Target: STAS/SEC14 domain-containing protein from Lysobacter

Target sequence: MTIQFRLSDDARLFEVRYVGPLDYAMRTRAVEAAQRRLKDGWVKQILIDFSDAWPVEPADPEQVEQFRKTLARATYPRGARIAFLNPPGEYDDDAIQVGRVSAHFVGRRFRDRRHALAWLRGRL

Starting binder sequence: DFSRLFDPDTGRLSAAGVFLFLFLNDFFGFGSRFRSDPRNVTAEQFRRILREAGIDVEIEFFR

Backbone model:
Amino acid sequence: MTIQFRLSDDARLFEVRYVGPLDYAMRTRAVEAAQRRLKDGWVKQILIDFSDAWPVEPADPEQVEQFRKTLARATYPRGARIAFLNPPGEYDDDAIQVGRVSAHFVGRRFRDRRHALAWLRGRL
Amino acid sequence: DFSRLFDPDTGRLSAAGVFLFLFLNDFFGFGSRFRSDPRNVTAEQFRRILREAGIDVEIEFFR
């Protein structure tokens, strides 16, 4: 499994791209890290790209439960956005929000990278 | 693009470098490897930490 990290030229948008087998422990760590680092206020938007990743199966039920709890409890600063590009599973573009835990957070799933970037940059 | 994480005048992490270092530390669990101030992390220390953690990091900047 490989993880690639990219920063936009203005260093305000941070990309995490997973390549290969991905388990729920890694997903949990990403949510926890994002929550902490977005509070610093330097980076406002994160893109998490699953386009070349696939889930480790069978999923560890303890990892799944920990991920669900972490996701439900996550808080982010006002104006922060997290886009999930091609996450595993079935979804509509507006069906599921990550981090419905506060009025200050907006998270969305996308199948199109250009739409995700536009949304992260406030153009959608 | 690893060099863009460092201030060329001081050799220490830039603001972008500090963010990435702290994110990776939270994500991979380096512990207190940057001691107490990430601004004191040198390029060689950062590469060593990533190598010891088995992290294959390709850092690019995009528009």

All structures and effects described here were predicted computationally, and none was verified by measurement.

## Mutant 1

Glutamate in place of the binder's Phe27 made the modelled interaction much stronger. The phenylalanine, in the first helix, had rested on target Ile3, Arg29 and Ala30. Glutamate kept the backbone hydrogen bond to Arg29, added a salt bridge to it, and hydrogen-bonded to target Tyr18 and the Ala30 backbone. It probably satisfied polar groups that a phenyl ring could not. This mutant became the parent sequence.

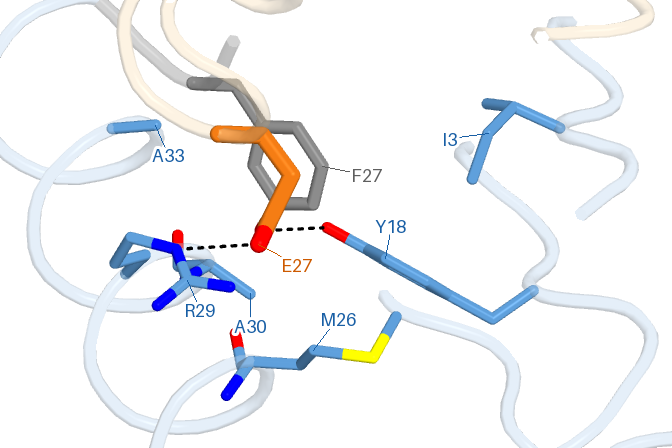
Glutamate (orange) in place of Phe27 (gray), with target residues including Tyr18, Arg29 and Ala30 in blue. Dashes in these pictures mark polar contacts in a single prediction; only those that persist from model to model count as bonds in the text.

## Mutant 2

Alanine in place of Glu60, on the binder's strand, was predicted to be very harmful. The backbone hydrogen bonds to target Phe5 and Leu7 survived, but the packing and salt bridge with target Arg6 disappeared. Strand pairing alone apparently could not make up for that charge pair.

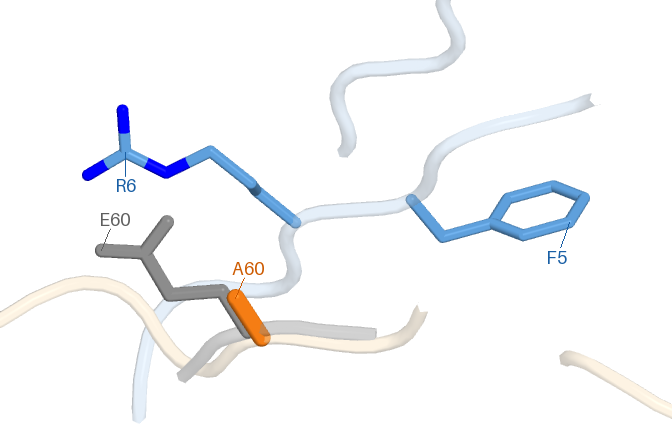
Alanine in place of Glu60, beside target Phe5 and Arg6.

## Mutant 3

Glutamate in place of Ile55 and histidine in place of Glu60 were together predicted to be highly damaging. Ile55, in a loop, had only grazed target Met1, whereas Glu60 had paired with target Arg6. Losing that acid may have mattered, but the mutant could not be placed reliably on the target.

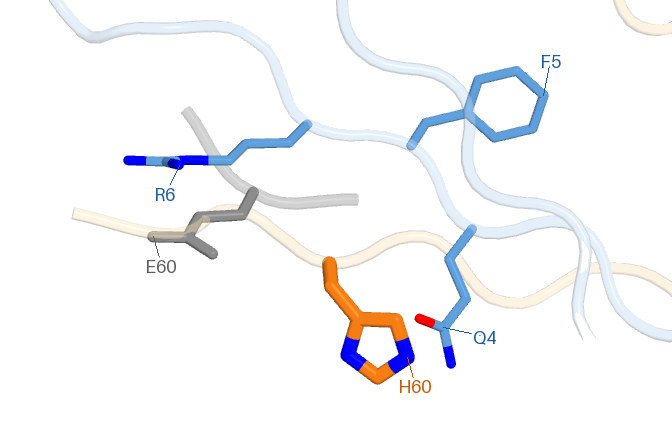
Histidine in place of Glu60, with target Gln4, Phe5 and Arg6.

## Mutant 4

With valine in place of Arg4 and lysine in place of Ala16, the modelled interaction got much weaker. Lys16 leaned on target Leu7 from the first helix, but Val4 could not reproduce the loop's salt bridge to target Asp9. The bridge from binder Glu27 to target Arg29 also broke, and either loss could have contributed.

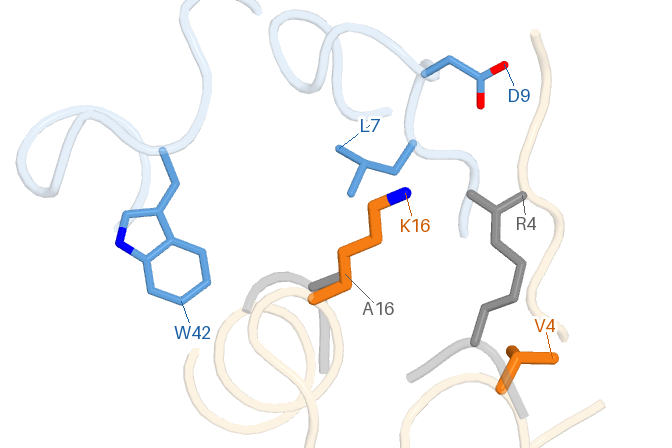
Lysine in place of Ala16 and valine in place of Arg4, near target Leu7, Asp9 and Trp42.

## Mutant 5

Arginine in place of Val18 and valine in place of Leu20, both in the first helix, were predicted to be highly advantageous. Arg18 lay against target Trp42, where Val18 had lacked a stable partner. Position 20 stayed on target Phe5 and traded Phe14 for Leu7.

Between them, binder Phe19 left Trp42 and gained target Phe5, Val16 and Ile46, while binder Phe23 lost Phe14 and Arg37. The substitutions may have seated Phe19 deeper among hydrophobic side chains, although neither was tested alone. Both were carried into the parent sequence.

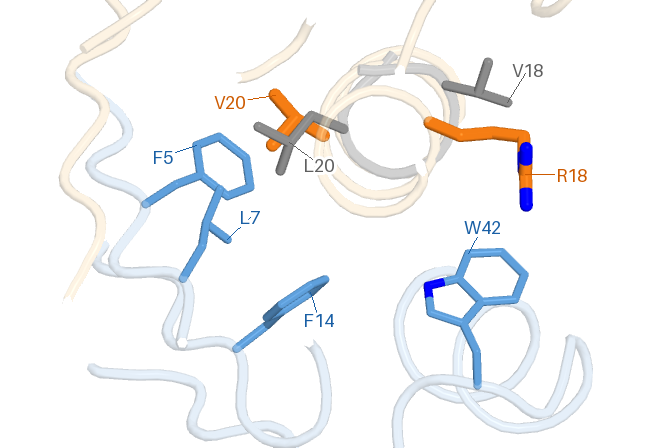
Valine in place of Leu20 and arginine in place of Val18, with target Phe5, Leu7, Phe14 and Trp42.

## Mutant 6

Glutamine in place of Ala16, glutamate in place of Arg47 and arginine in place of Asp56 were predicted to be tolerated, with little net change. Gln16 kept alanine's contact with target Phe14, reached Leu7 and Ala11, and hydrogen-bonded to the backbone of Ser8 and Asp9. Arg56 lost aspartate's hydrogen bond to target Thr2, and position 47, in the third helix, had no lasting contact either way. Gains and losses may have cancelled, and the parent sequence was kept.

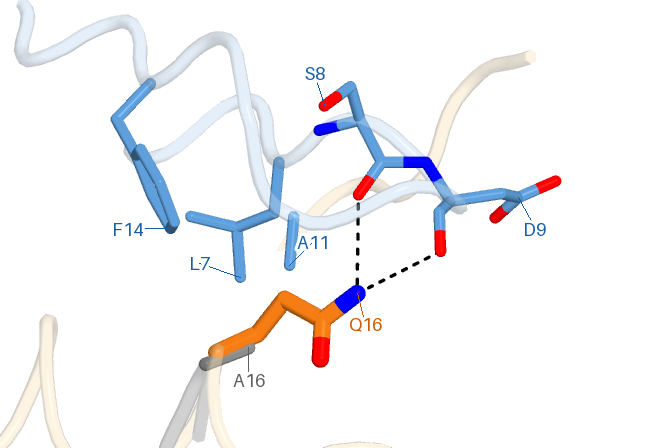
Glutamine in place of Ala16, among target Leu7, Ser8, Asp9, Ala11 and Phe14.

## Mutant 7

Tryptophan in place of Leu22, alanine in place of Val57 and leucine in place of Phe61 greatly weakened the modelled interaction. Trp22 rested on target Arg37 as leucine had. The smaller strand residues, however, gave up packing on target Phe5 and Leu7, respectively, and binder Arg4 lost its salt bridge. Poorer coverage of the target's hydrophobic strand was a plausible cause.

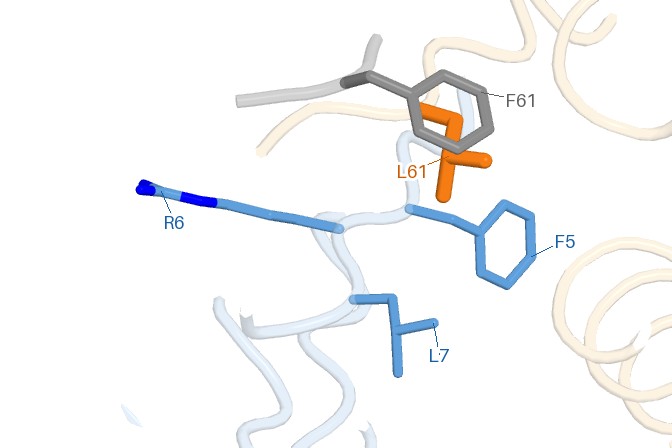
Leucine in place of Phe61 near target Phe5, Arg6 and Leu7, with the old binder overlaid on the new pose.

## Mutant 8

Histidine in place of Asp26, leucine in place of Glu58 and lysine in place of Phe61 were predicted to be very damaging. His26 hydrogen-bonded to target Glu32 but lacked aspartate's salt bridges to target Arg36 and Arg37. Leu58 lost a hydrogen bond to target Gln4. Lys61 exchanged packing on target Leu7 for a bridge to Asp9, while binder Arg4 lost its own. The new polar contacts seemed a poor trade.

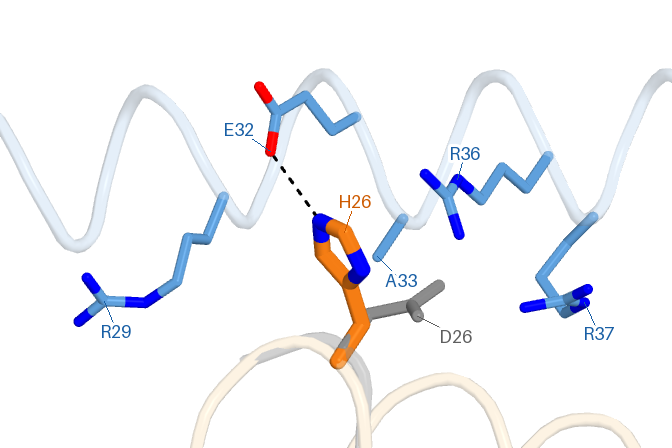
Histidine in place of Asp26, with target Glu32, Arg36 and Arg37.

## Mutant 9

Glutamine in place of Ala16, valine in place of Ser36 and arginine in place of Asp56 were predicted to be helpful. Position 16 moved from target Phe14 to Leu7 and Ala11, again bonding to the Ser8 and Asp9 backbone. Arg56 stayed paired with target Ile3 but lost the hydrogen bond to Thr2.

Binder position 36, in a loop, made no consistent contact before or after, so the contacts did not explain why this mutant fared better than mutant 6. All three substitutions joined the parent sequence.

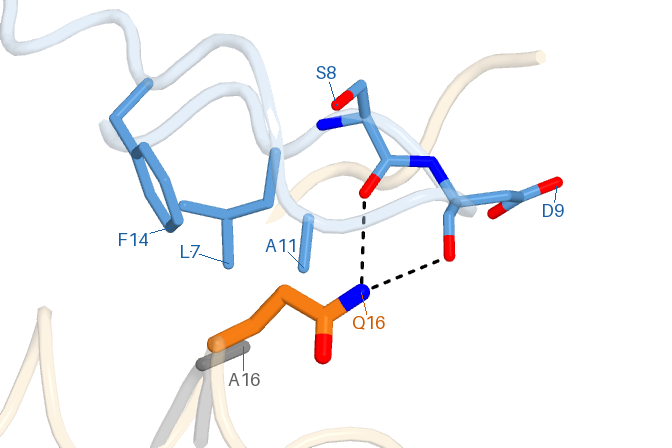
Glutamine in place of Ala16, beside target Leu7, Ser8, Asp9 and Ala11.

## Mutant 10

Tyrosine in place of Glu27 and isoleucine in place of Phe62 left the modelled interaction weaker. Tyr27 touched target Ile3, Tyr18, Met26 and Arg29 without glutamate's polar bonds. Ile62 preserved strand pairing but packed only against target Ser8, whereas phenylalanine had also covered Arg6, Leu7, Leu13 and Glu15. Either site could have been responsible.

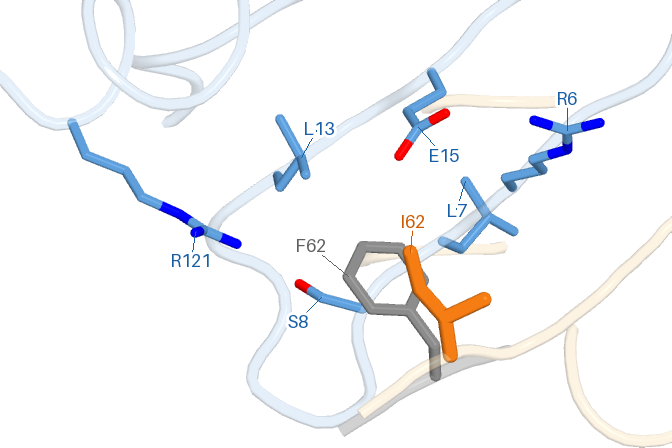
Isoleucine in place of Phe62, with target Arg6, Leu7, Ser8, Leu13 and Glu15.

## Mutant 11

Aspartate in place of Glu27, leucine in place of Phe28 and tyrosine in place of Phe62 were predicted to be harmful. The shorter acid still bridged to target Arg29 but no longer bonded to Tyr18 or Ala30, suggesting that reach mattered as well as charge. Leu28 let go of target Ile3. Tyr62 gained a hydrogen bond to target Glu15 but lost packing there and on Leu13.

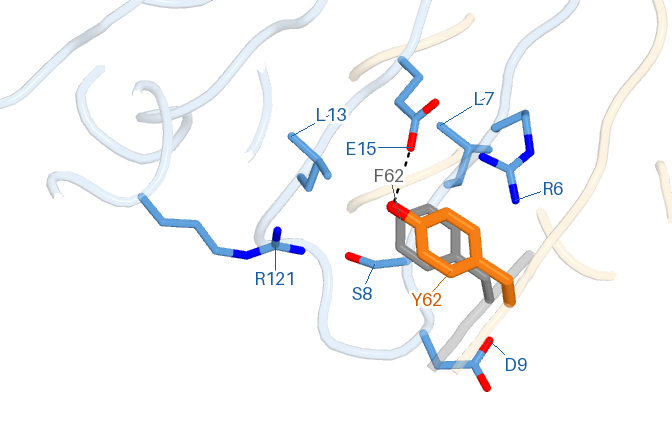
Tyrosine in place of Phe62, near target Arg6, Leu13 and Glu15.

## Mutant 12

Leucine in place of Arg4, combined with phenylalanine in place of Leu22, was predicted to be severely damaging. In the parent sequence, Arg4 had bridged to target Asp9 and Leu22 had lain against target Arg37. Leucine could not form that bridge, but no dependable bound structure emerged to show the cause.

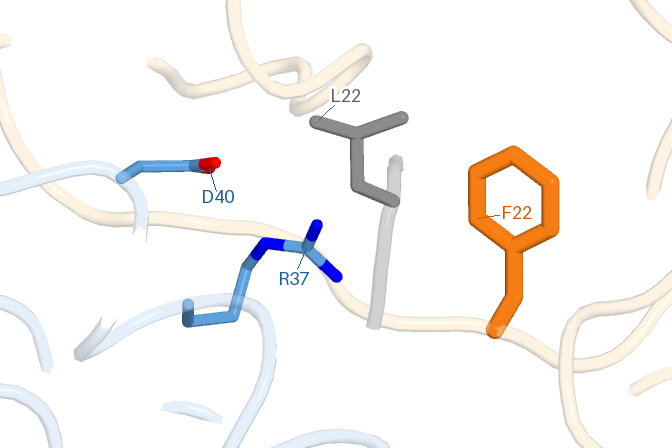
Phenylalanine in place of Leu22 near target Arg37 and Asp40, with the mutant overlaid on the earlier pose.

## Mutant 13

With valine in place of Leu22, tyrosine in place of Glu27 and leucine in place of Phe62, the modelled interaction became far weaker. Val22 still met target Arg37, but Tyr27 again offered only packing, and Leu62 lost target Ser8, Leu13, Glu15 and the backbone bond to Asp9. Binder Ala15 also parted from target Trp42. These losses probably added up.

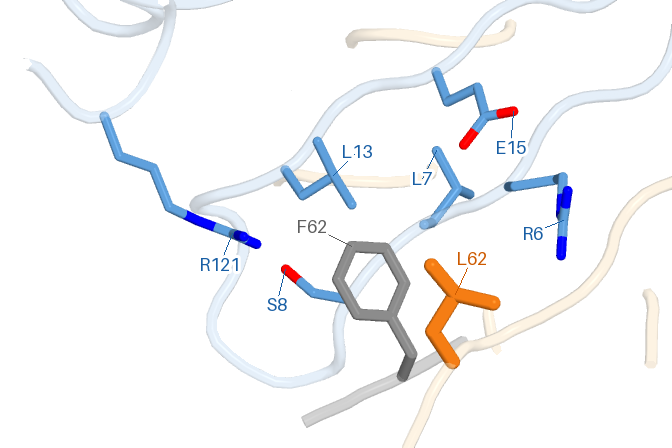
Leucine in place of Phe62, with target Arg6, Leu7, Ser8, Leu13 and Glu15.

## Mutant 14

On its own, leucine in place of Glu27 was predicted to be harmful. It fitted against target Tyr18, Met26, Arg29 and Ala30 and kept the backbone bond to Arg29, but the salt bridge and side-chain hydrogen bonds were gone. As with the original phenylalanine, nonpolar packing seemed worth less here than glutamate's polar network.

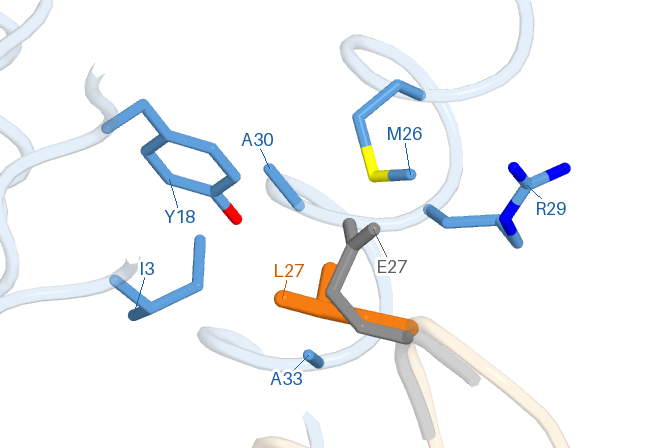
Leucine in place of Glu27, among target Tyr18, Met26, Arg29 and Ala30.

## Mutant 15

Methionine in place of Phe19, histidine in place of Leu22 and leucine in place of Phe23 sharply weakened the modelled interaction. Met19 lost target Phe5, Val16 and Ile46, and Leu23 lost Val16, Ala33, Ala34 and Ile48. His22 added a backbone bond to target Arg37 and contact with Trp42, but binder Glu27 lost its salt bridge. The two aromatic rings had probably filled this hydrophobic surface better than their replacements.

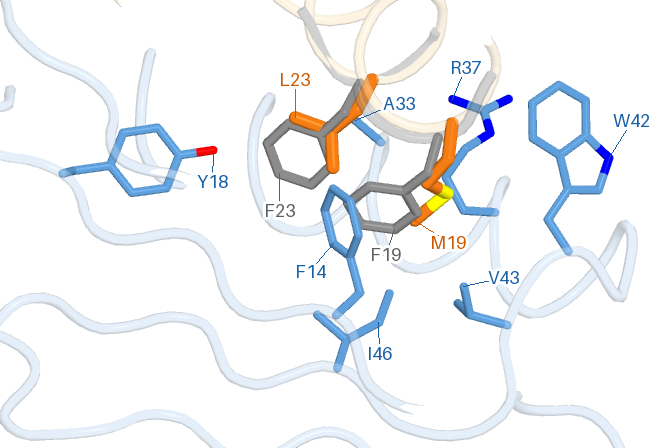
Methionine in place of Phe19 and leucine in place of Phe23, with target Phe14, Ala33, Arg37, Trp42 and Ile46.

## Mutant 16

Leucine in place of Phe28 and tyrosine in place of Glu58 were predicted to be damaging. Leu28 again lost target Ile3. Tyr58 still lay on target Thr2 and Gln4, but lacked the hydrogen bonds to Gln4 and the Ile3 backbone, which may have loosened the strand pairing.

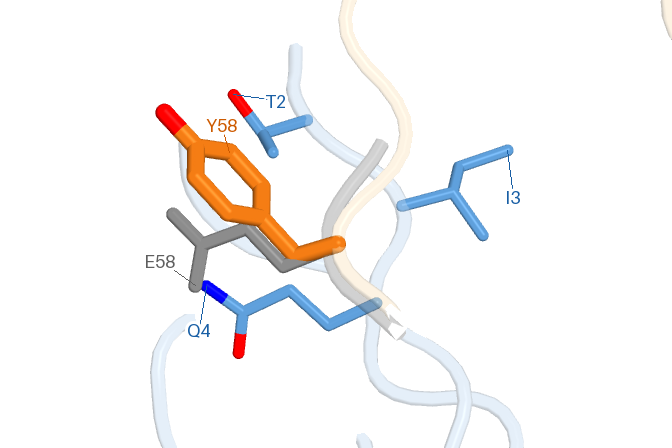
Tyrosine in place of Glu58, beside target Thr2, Ile3 and Gln4.

## What the predictions favored

Mutant 9 was the best design, with a confidently modelled interface and a much stronger predicted interaction than the starting binder. It carried the substitutions of mutants 1, 5 and 9: Gln16, Arg18, Val20, Glu27, Val36 and Arg56.

Final binder sequence: DFSRLFDPDTGRLSAQGRFVFLFLNDEFGFGSRFRVDPRNVTAEQFRRILREAGIRVEIEFFR

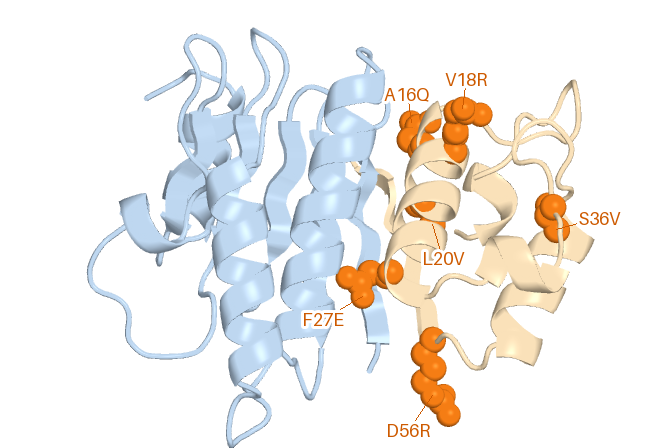
The final complex, with the target in pale blue, the binder in pale orange and the substituted side chains as orange spheres.

The predictions favored a binder helix with an aromatic center and polar edges. Phe19 and Phe23 covered the hydrophobic surface around target Phe5 and Val16, and Asp26 paired with target Arg36 and Arg37. The clearest preference was for glutamate at position 27, reaching target Tyr18, Arg29 and Ala30. Binder Arg18 and Val20 were favored as a pair, while Gln16 was never tested alone.

On the binder's strand, the predictions favored backbone pairing supported by side chains, with direct evidence for Glu60 opposite target Arg6. Combined substitutions also suggested keeping Glu58 for target Gln4, hydrophobic Val57, Phe61 and Phe62 along the target's strand, and the loop's Arg4 for target Asp9. They argued against removing the acids that faced target arginines, shortening Glu27, or exchanging interface phenylalanines for nonaromatic residues.